# A nanobody on the strands of a DNA-binding protein

The surface we are looking at is a stretch of β-strands with a loop at its edge, on a plasmid-derived single-stranded DNA-binding protein from Dyadobacter. It mixes aromatic side chains with charged and polar ones.

The target sequence is: MQNLTIIGNLGDDAKQVDLKDWKPFLAFSVACTRKNKAGESLTQWYNCRTSNLALLEHLTKGKKLHISGRPDFSTFTDKDGEAKVSVNISVDRIDLI

Our starting nanobody is: QVQLQESGGGLVQPGGSLRLSCTASESNLMNINVGWYRQISGKERELVARIEDSGSSTDYSDSVKGRFTITRDNTKNTVYLQMNSLKRGDTAVYYCNALLWVGRSLQDIWGQGTQVTVSS

This is the structural model for those sequences.
């Protein structure tokens, strides 16, 4: 079992994803920001999804969330040709703070 | 850009077998949802087999249940469709479809398709 727990802020309003042949879900991104010893802000983004559609009206931009779920990591090449990693979470628990 | 590439189509006799492969160029196919669709000539594209919830759930259309098997190999970033006991009615273009996170963007991606022809 793998689990990832984060506390962060919604980057934008959550969106409901509806596909004809698939179960619907909500998709959203969460920013976790910390400061290093030099006082600089470091932000890590997490792609999140939840099957709890009732949260749509509550998951609005800037909301602070406590999230736990199952992590997944994927790679992609950005527009500048740089290899990047996406951190993705299938949410099991979510609390609005 | 993430792309899906199908392979393994071809001509086969009734009762034969084929294995289709779908490989994502730059993403992990374990992301969200992966499926195989087919389009029989003159008909709308239909779902054949799917994997949901990062491999927790598989499902099949009634027309292929017990004959087709969807599997995934994450070390090769590849999804397979094993097609056994093929019938003339299975003749179609088979498409791979995936719903993937690419960066912070959720993308619905389709392959170009591979022809499967079941004929004597």
């Amino acid at each position: 079992m793998q689990n990832l727990t984060i506390i962060g802020n919604l980057g934008d309003d959550a969106k409901q994803v509806d596909l004809k042949d698939w179960k619907p879900f909500l998709a959203f991104s969460v920013a976790c920001t910390r400061k290093n010893k030099a006082g600089e802000s470091l932000t890590q983004w997490y792609n999140c999804r939840t099957s709890n559609l009732a949260l749509l009206e509550h998951l609005t931009k800037g909301k602070k969330l406590h999230i736990s779920g199952r992590p997944d990591f994927s790679t992609f090449t950005d527009k500048d040709g740089e290899a990047k990693v996406s951190v993705n979470i299938s949410v099991d628990r979510i609390d609005l703070i | 850009q993430v792309q899906l590439q199908e392979s393994g189509g071809g001509l086969v006799q009734p009762g034969g077998s084929l294995r289709l492969s779908c490989t994502a160029s730059e993403s992990n196919l374990m992301n969200i949802n992966v499926g195989w669709y087919r389009q029989i000539s003159g008909k709308e594209r239909e779902l054949v087999a799917r994997i949901e919830d990062s491999g927790s759930s598989t499902d099949y259309s009634d027309s292929v249940k017990g004959r087709f098997t969807i599997t995934r190999d994450n070390t090769k970033n590849t999804v397979y469709l094993q097609m056994n006991s093929l019938k003339r009615g299975d003749t179609a273009v088979y498409y791979c479809n995936a719903l993937l996170w690419v960066g912070r963007s959720l993308q619905d991606i389709w392959g170009q398709g591979t022809q499967v022809t079941v004929s004597s």

Every structure here comes from a model, and every effect on binding is a prediction from evaluating those structures. Numbering is sequential along each chain, with no antibody scheme applied. Substitutions always belong to the binder, and the residues they contact belong to the target. Each step modifies the current lead, the best design so far, and is compared with it.

## CDR1 along the strands

We begin with p.Glu26Pro + p.Ser27Arg + p.Val34His + p.Glu52Asp. Glu26 hydrogen-bonds to target Thr75 and Thr77, which puts Ser27 near Thr75; Glu52 rests on Trp22, and Val34 grazes it. The variant underperforms badly in silico. Arg27 gains a salt bridge to target Asp72, but positions 26 and 52 lose their contacts. Proline has no backbone NH to donate, which may matter beside a strand.

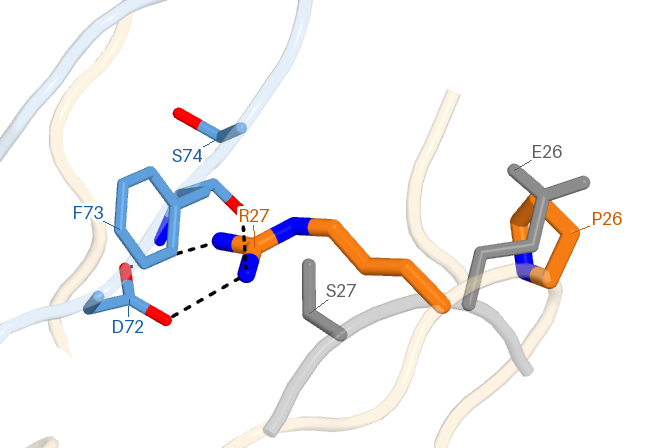
Substitutions p.Glu26Pro + p.Ser27Arg by target Asp72, Phe73 and Ser74, with old side chains gray, new ones orange and target residues blue. Dashes in these pictures mark polar contacts in a single prediction; the discussion ignores those that don't recur across predictions.

Next comes p.Ile32Asn + p.Gly35Tyr + p.Glu52Asp + p.Leu106Asp. Ile32 lies against target Phe25 and Arg49, Leu106 against Val17 and Phe25, and Gly35 and Glu52 by Trp22. In silico, this underperforms by a wide margin. The model cannot place it reliably, perhaps because polar groups now face a greasy patch.

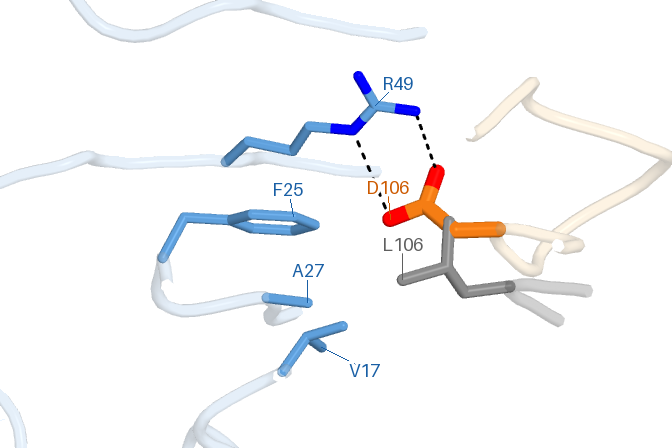
Position 106 in p.Leu106Asp, with target Val17, Phe25, Ala27 and Arg49.

With p.Glu26Tyr + p.Arg104Tyr, we replace the partner of target Thr75 and Thr77, and an arginine lying on Trp45. The pair underperforms in silico. Tyr26 bonds to Thr75 backbone to backbone, and Tyr104 meets Phe76. Losses elsewhere, including binder Asn28's bond to Asp72, may outweigh these gains.

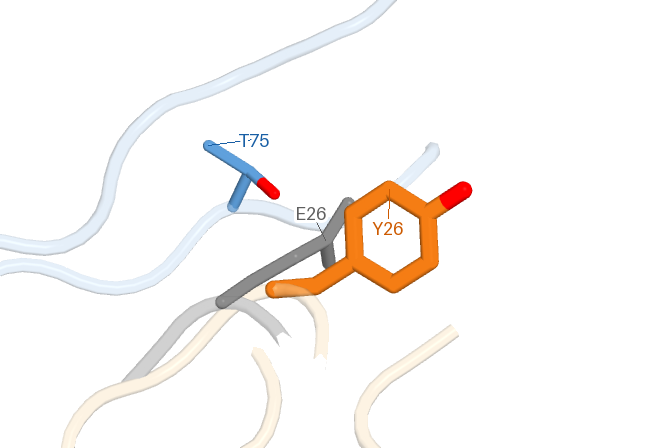
The p.Glu26Tyr substitution beside target Thr75.

Now take p.Glu26His + p.Ile32Met + p.Val34Trp + p.Glu52Met, whose original residues touch the target threonines, Phe25, Arg49 and Trp22. The result underperforms heavily in silico, with no dependable pose. Tryptophan might crowd the nanobody's own core at position 34.

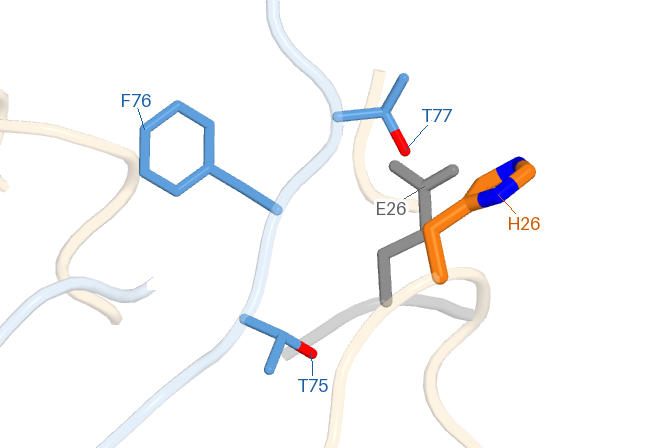
Target Thr75, Phe76 and Thr77 around p.Glu26His.

In p.Asn28Leu + p.Asn31Pro + p.Ile32Thr + p.Ile51Lys, the asparagines start out bonded to target Asp72 and Asn88, respectively. Ile32 covers Phe25 and Arg49, and Ile51 brushes Trp22. This combination underperforms in silico. Neither leucine nor proline keeps those hydrogen bonds, and binder Asp53 loses its salt bridge to Arg49, plausibly costing more than new polar contacts repay.

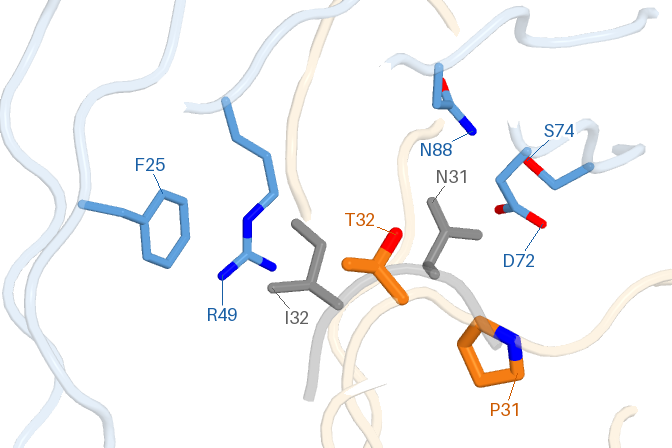
Substitutions p.Ile32Thr + p.Asn31Pro among target Phe25, Arg49, Asp72, Ser74 and Asn88.

Consider p.Glu26Tyr + p.Asn28Ser + p.Ile32Val + p.Ser54Pro. The first three again alter contacts with the target threonines, Asp72, Phe25 and Arg49, while Ser54 skims Arg49 and Ser90. This design outperforms in silico and becomes the current lead. Tyr26 and Ser28 make backbone pairings with target Thr75 and Phe73, and binder Asp53 forms a salt bridge with Arg70. Tyr26 also appeared in a losing variant, so its neighbours probably matter.

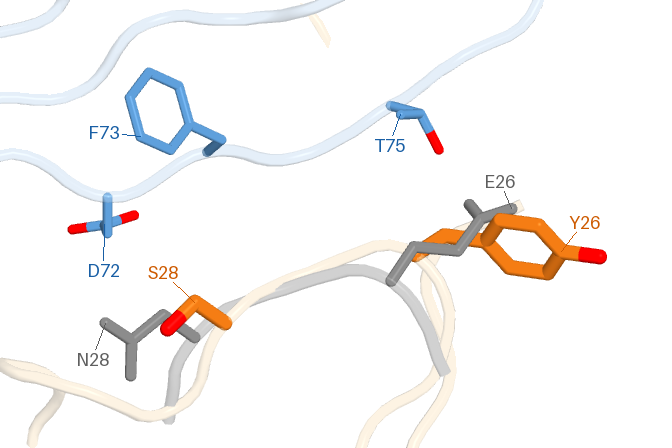
Substitutions p.Glu26Tyr + p.Asn28Ser alongside target Asp72, Phe73 and Thr75.

## Around target Trp22 and Arg49

On that background we try p.Glu52Arg + p.Ser56Asp + p.Leu99Ile + p.Arg104Tyr. Glu52 contacts target Trp22 and Lys23, Leu99 covers Leu19 and Phe25, and Arg104 lies on Trp45; Ser56 has no steady partner. In silico the variant outperforms, and we carry all four forward. Ile99 keeps Leu19 and adds a backbone bond to Arg49, Tyr104 meets Phe76, and binder Asn31 bonds to the backbone of Arg70 and Pro71. These additions may explain the gain, since positions 52 and 56 offer little contact.

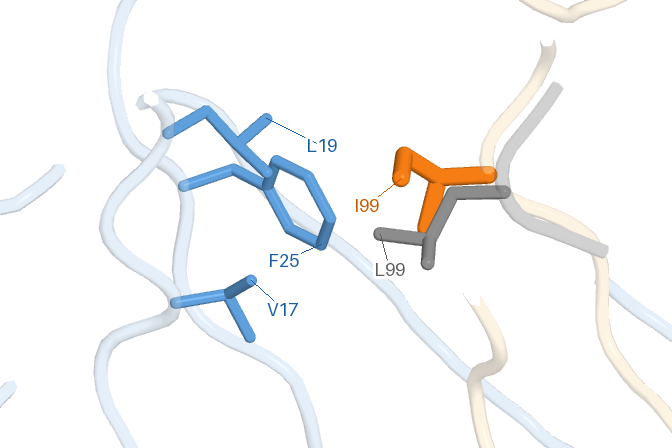
The p.Leu99Ile substitution near target Val17, Leu19 and Phe25.

Then we have p.Val32Tyr + p.Arg50Pro. Val32 scarcely reaches target Arg49, while Arg50 rests on Trp22 and bonds to the Asp21 backbone. Together they outperform in silico, giving a new current lead. Tyr32 lies against Arg49 and Asp72 and hydrogen-bonds to the latter, Pro50 retains Trp22, and binder Trp101 now meets Arg49 too. Aromatic rings suit arginine's flat, charged end, a plausible explanation, although neither substitution is tested alone.

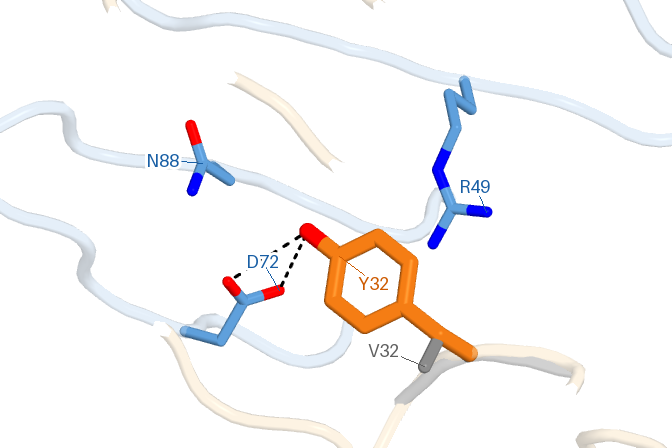
Position 32 in p.Val32Tyr, with target Arg49, Asp72 and Asn88.

Our next step is p.Tyr26Ile + p.Asn31Thr + p.Pro54Leu + p.Tyr104Asn. Tyr26 pairs with target Thr75, Asn31 bonds to Arg49 and Pro71, Pro54 grazes Arg70, and Tyr104 covers Phe76. It underperforms sharply in silico. No trustworthy pose emerges; losing both Asn31's amide and Tyr104's ring could contribute.

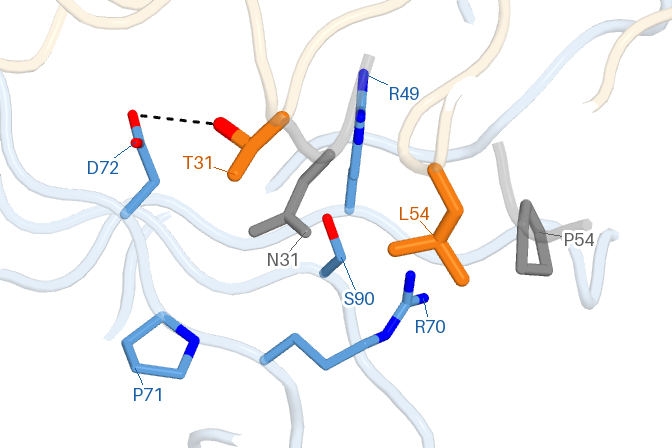
Substitutions p.Asn31Thr + p.Pro54Leu with target Arg49, Arg70, Pro71, Asp72 and Ser90.

## CDR3 and its neighbours

We turn to p.Asn33Val + p.Asn97Met + p.Trp101Glu + p.Gly103His. Both asparagines sit by target Trp22, Trp101 spans Asn47, Arg49 and Asn88, and Gly103's backbone bonds to Asn47 and Ser86. The design underperforms greatly in silico. It adopts a different pose, with Glu101 bonded to target Ser29 and His103 lacking a steady partner. The original fit may need the broad ring and glycine's tight approach.

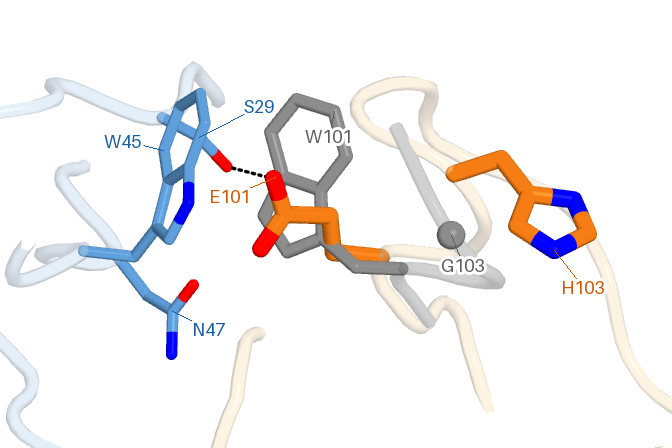
Substitutions p.Trp101Glu + p.Gly103His with target Ser29, Trp45 and Asn47.

What about p.Met30Leu + p.Pro50Val? Met30 only brushes target Gln2 and Pro71, and Pro50 lies on Trp22. In silico, the pair underperforms severely. Val50 keeps Trp22 and Leu30 grazes Asp72, while binder Trp101 loses Arg49. These small contact changes do not readily explain so large a drop.

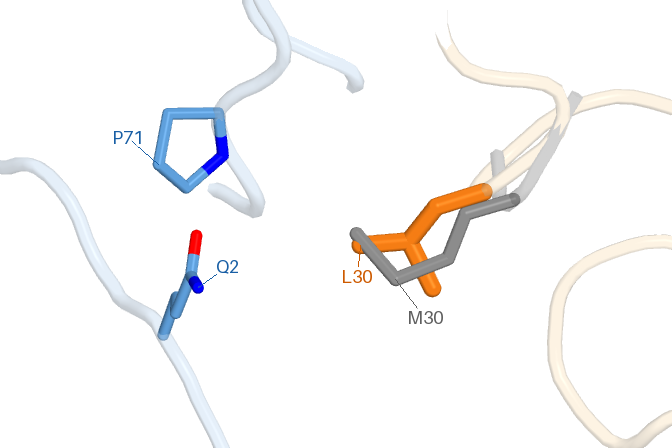
The p.Met30Leu substitution near target Gln2 and Pro71.

Another step combines p.Ser28Asn + p.Met30Leu + p.Tyr104Ile + p.Leu106Gln. Ser28 and Met30 make glancing contacts, while Tyr104 covers target Phe76 and Leu106 covers Phe25 and Arg49. This one underperforms markedly in silico, and its placement is uncertain. As with aspartate earlier, a polar residue at 106 may suit Phe25 poorly.

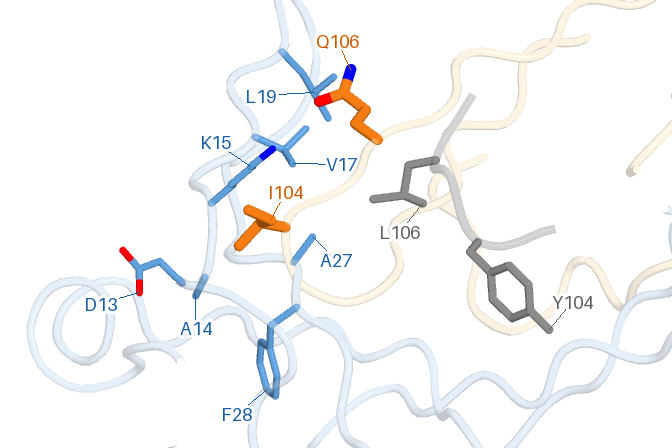
Substitutions p.Leu106Gln + p.Tyr104Ile, with target residues including Val17, Leu19 and Ala27.

Now comes p.Asn31Gln + p.Asp53Gln + p.Asn97Arg + p.Trp101Phe. Asn31 bonds to target Arg49 and Pro71, Asp53 pairs with Arg70, Asn97 skims Trp22, and Trp101 spans Asn47, Arg49 and Asn88. The set underperforms by a long way in silico. There is no reliable pose to inspect, but neutral glutamine cannot form aspartate's salt bridge, which may contribute.

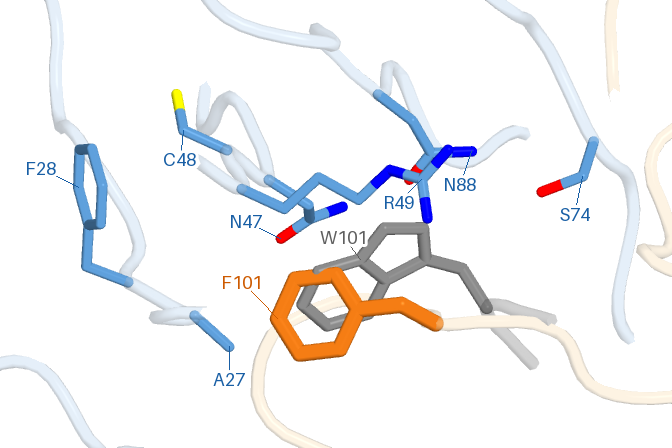
The p.Trp101Phe substitution among target residues including Asn47, Arg49 and Asn88.

## The binder's aromatic contacts

In p.Tyr32Ile + p.Arg52Glu + p.Ile99Leu + p.Tyr104Arg, all four positions regain their starting residues. Beforehand, Tyr32 holds target Arg49 and Asp72, Arg52 grazes Trp22, Ile99 touches Leu19, and Tyr104 covers Phe76. The variant underperforms substantially in silico. Leu99 recovers Phe25 and Arg104 recovers Trp45, but Ile32 hardly reaches its partners, and binder Asn31 and Trp101 lose Arg49. Looser packing around that arginine is a likely factor.

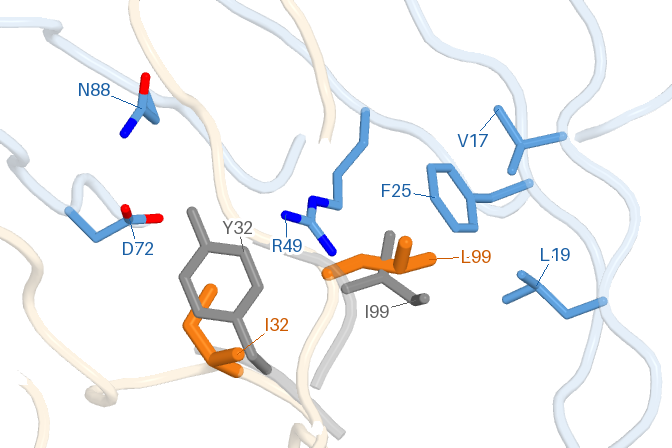
Substitutions p.Ile99Leu + p.Tyr32Ile with target Val17, Leu19, Phe25, Arg49, Asp72 and Asn88.

We also try p.Tyr32His + p.Gly35Phe + p.Trp101Lys + p.Gly103Tyr. Tyr32 and Trp101 share target Arg49, Gly35 lies near Trp22, and Gly103 bonds to Asn47 and Ser86. In silico it underperforms steeply, without a convincing pose. Lysine may repel Arg49, and rings may not fit where the glycines were.

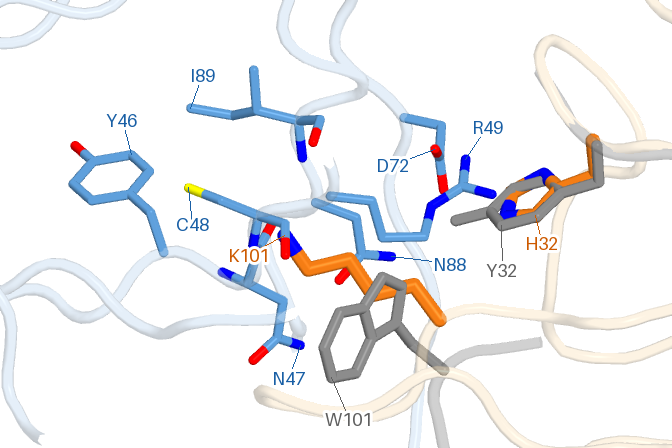
Substitutions p.Trp101Lys + p.Tyr32His near target residues including Asn47, Arg49, Asp72 and Asn88.

Next is p.Tyr26Glu + p.Arg52Glu + p.Trp101Phe + p.Tyr104Arg. In that order, the old residues touch target Thr75, Trp22, the patch around Arg49, and Phe76. This design underperforms considerably in silico. Glu26 preserves the backbone pairing, and Phe101 keeps Asn47 and Asn88 but misses Arg49, while Arg104 trades Phe76 for Trp45. The smaller ring at 101 may be part of the cost.

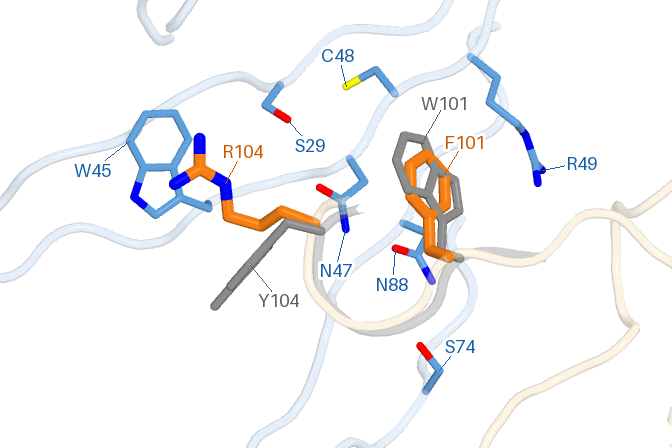
Substitutions p.Trp101Phe + p.Tyr104Arg with target residues including Trp45, Asn47, Arg49 and Asn88.

Take p.Leu29Phe + p.Val34Thr + p.Trp101Phe + p.Tyr104Lys. Leu29 has no steady partner and Val34 brushes target Trp22, while Trp101 covers the Arg49 patch and Tyr104 covers Phe76. It too underperforms heavily in silico. The pose is unresolved, so weakened aromatic packing is only a possible reason.

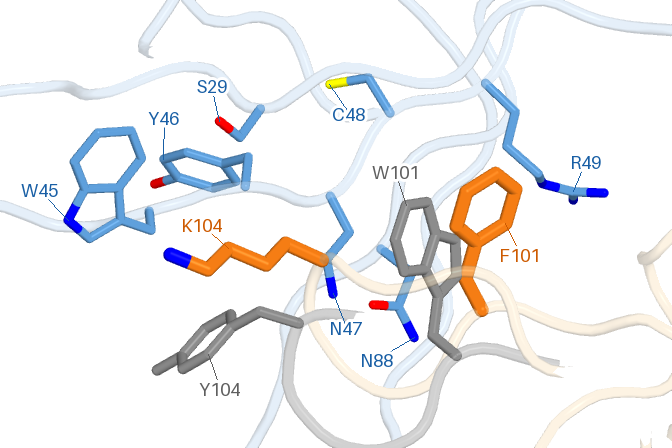
Substitutions p.Trp101Phe + p.Tyr104Lys by target residues including Trp45, Asn47, Arg49 and Asn88.

## The interface as a whole

The best design is the current lead that emerges from p.Val32Tyr + p.Arg50Pro. It far outperforms the starting nanobody in silico, and its interface is modelled with confidence.

Its sequence is: QVQLQESGGGLVQPGGSLRLSCTASYSSLMNYNVGWYRQISGKERELVAPIRDPGDSTDYSDSVKGRFTITRDNTKNTVYLQMNSLKRGDTAVYYCNAILWVGYSLQDIWGQGTQVTVSS

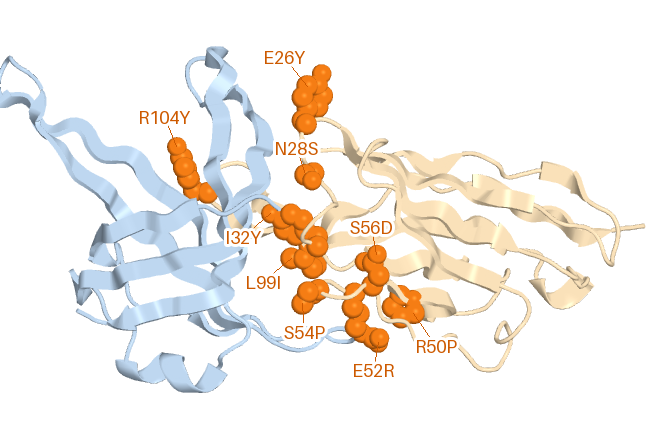
The final complex, with the target pale blue, the binder pale orange and side chains that differ from the start as orange spheres.

So what does this target want? Substitutions always come in groups here, so claims about single positions remain inferences. The predictions favor large aromatics around target Arg49: binder Tyr32, which also bonds to Asp72, and Trp101, which also covers Asn47 and Asn88. They favor hydrophobic side chains at 99 and 106 against target Leu19 and Phe25, and, in this setting, tyrosine at 104 against Phe76.

The favored polar contacts are binder Asp53's salt bridge to Arg70, Asn31's bonds to Arg49 and Pro71, and backbone bonds from position 26 to Thr75 and from Gly103 to Asn47 and Ser86. At the loop, binder Asn33 and Pro50 rest on Trp22, while Tyr37 and Leu47 meet Asp21.

The predictions argue against proline at binder positions 26 or 31, smaller or charged residues at 101, bulk at 103, and polar side chains at 106.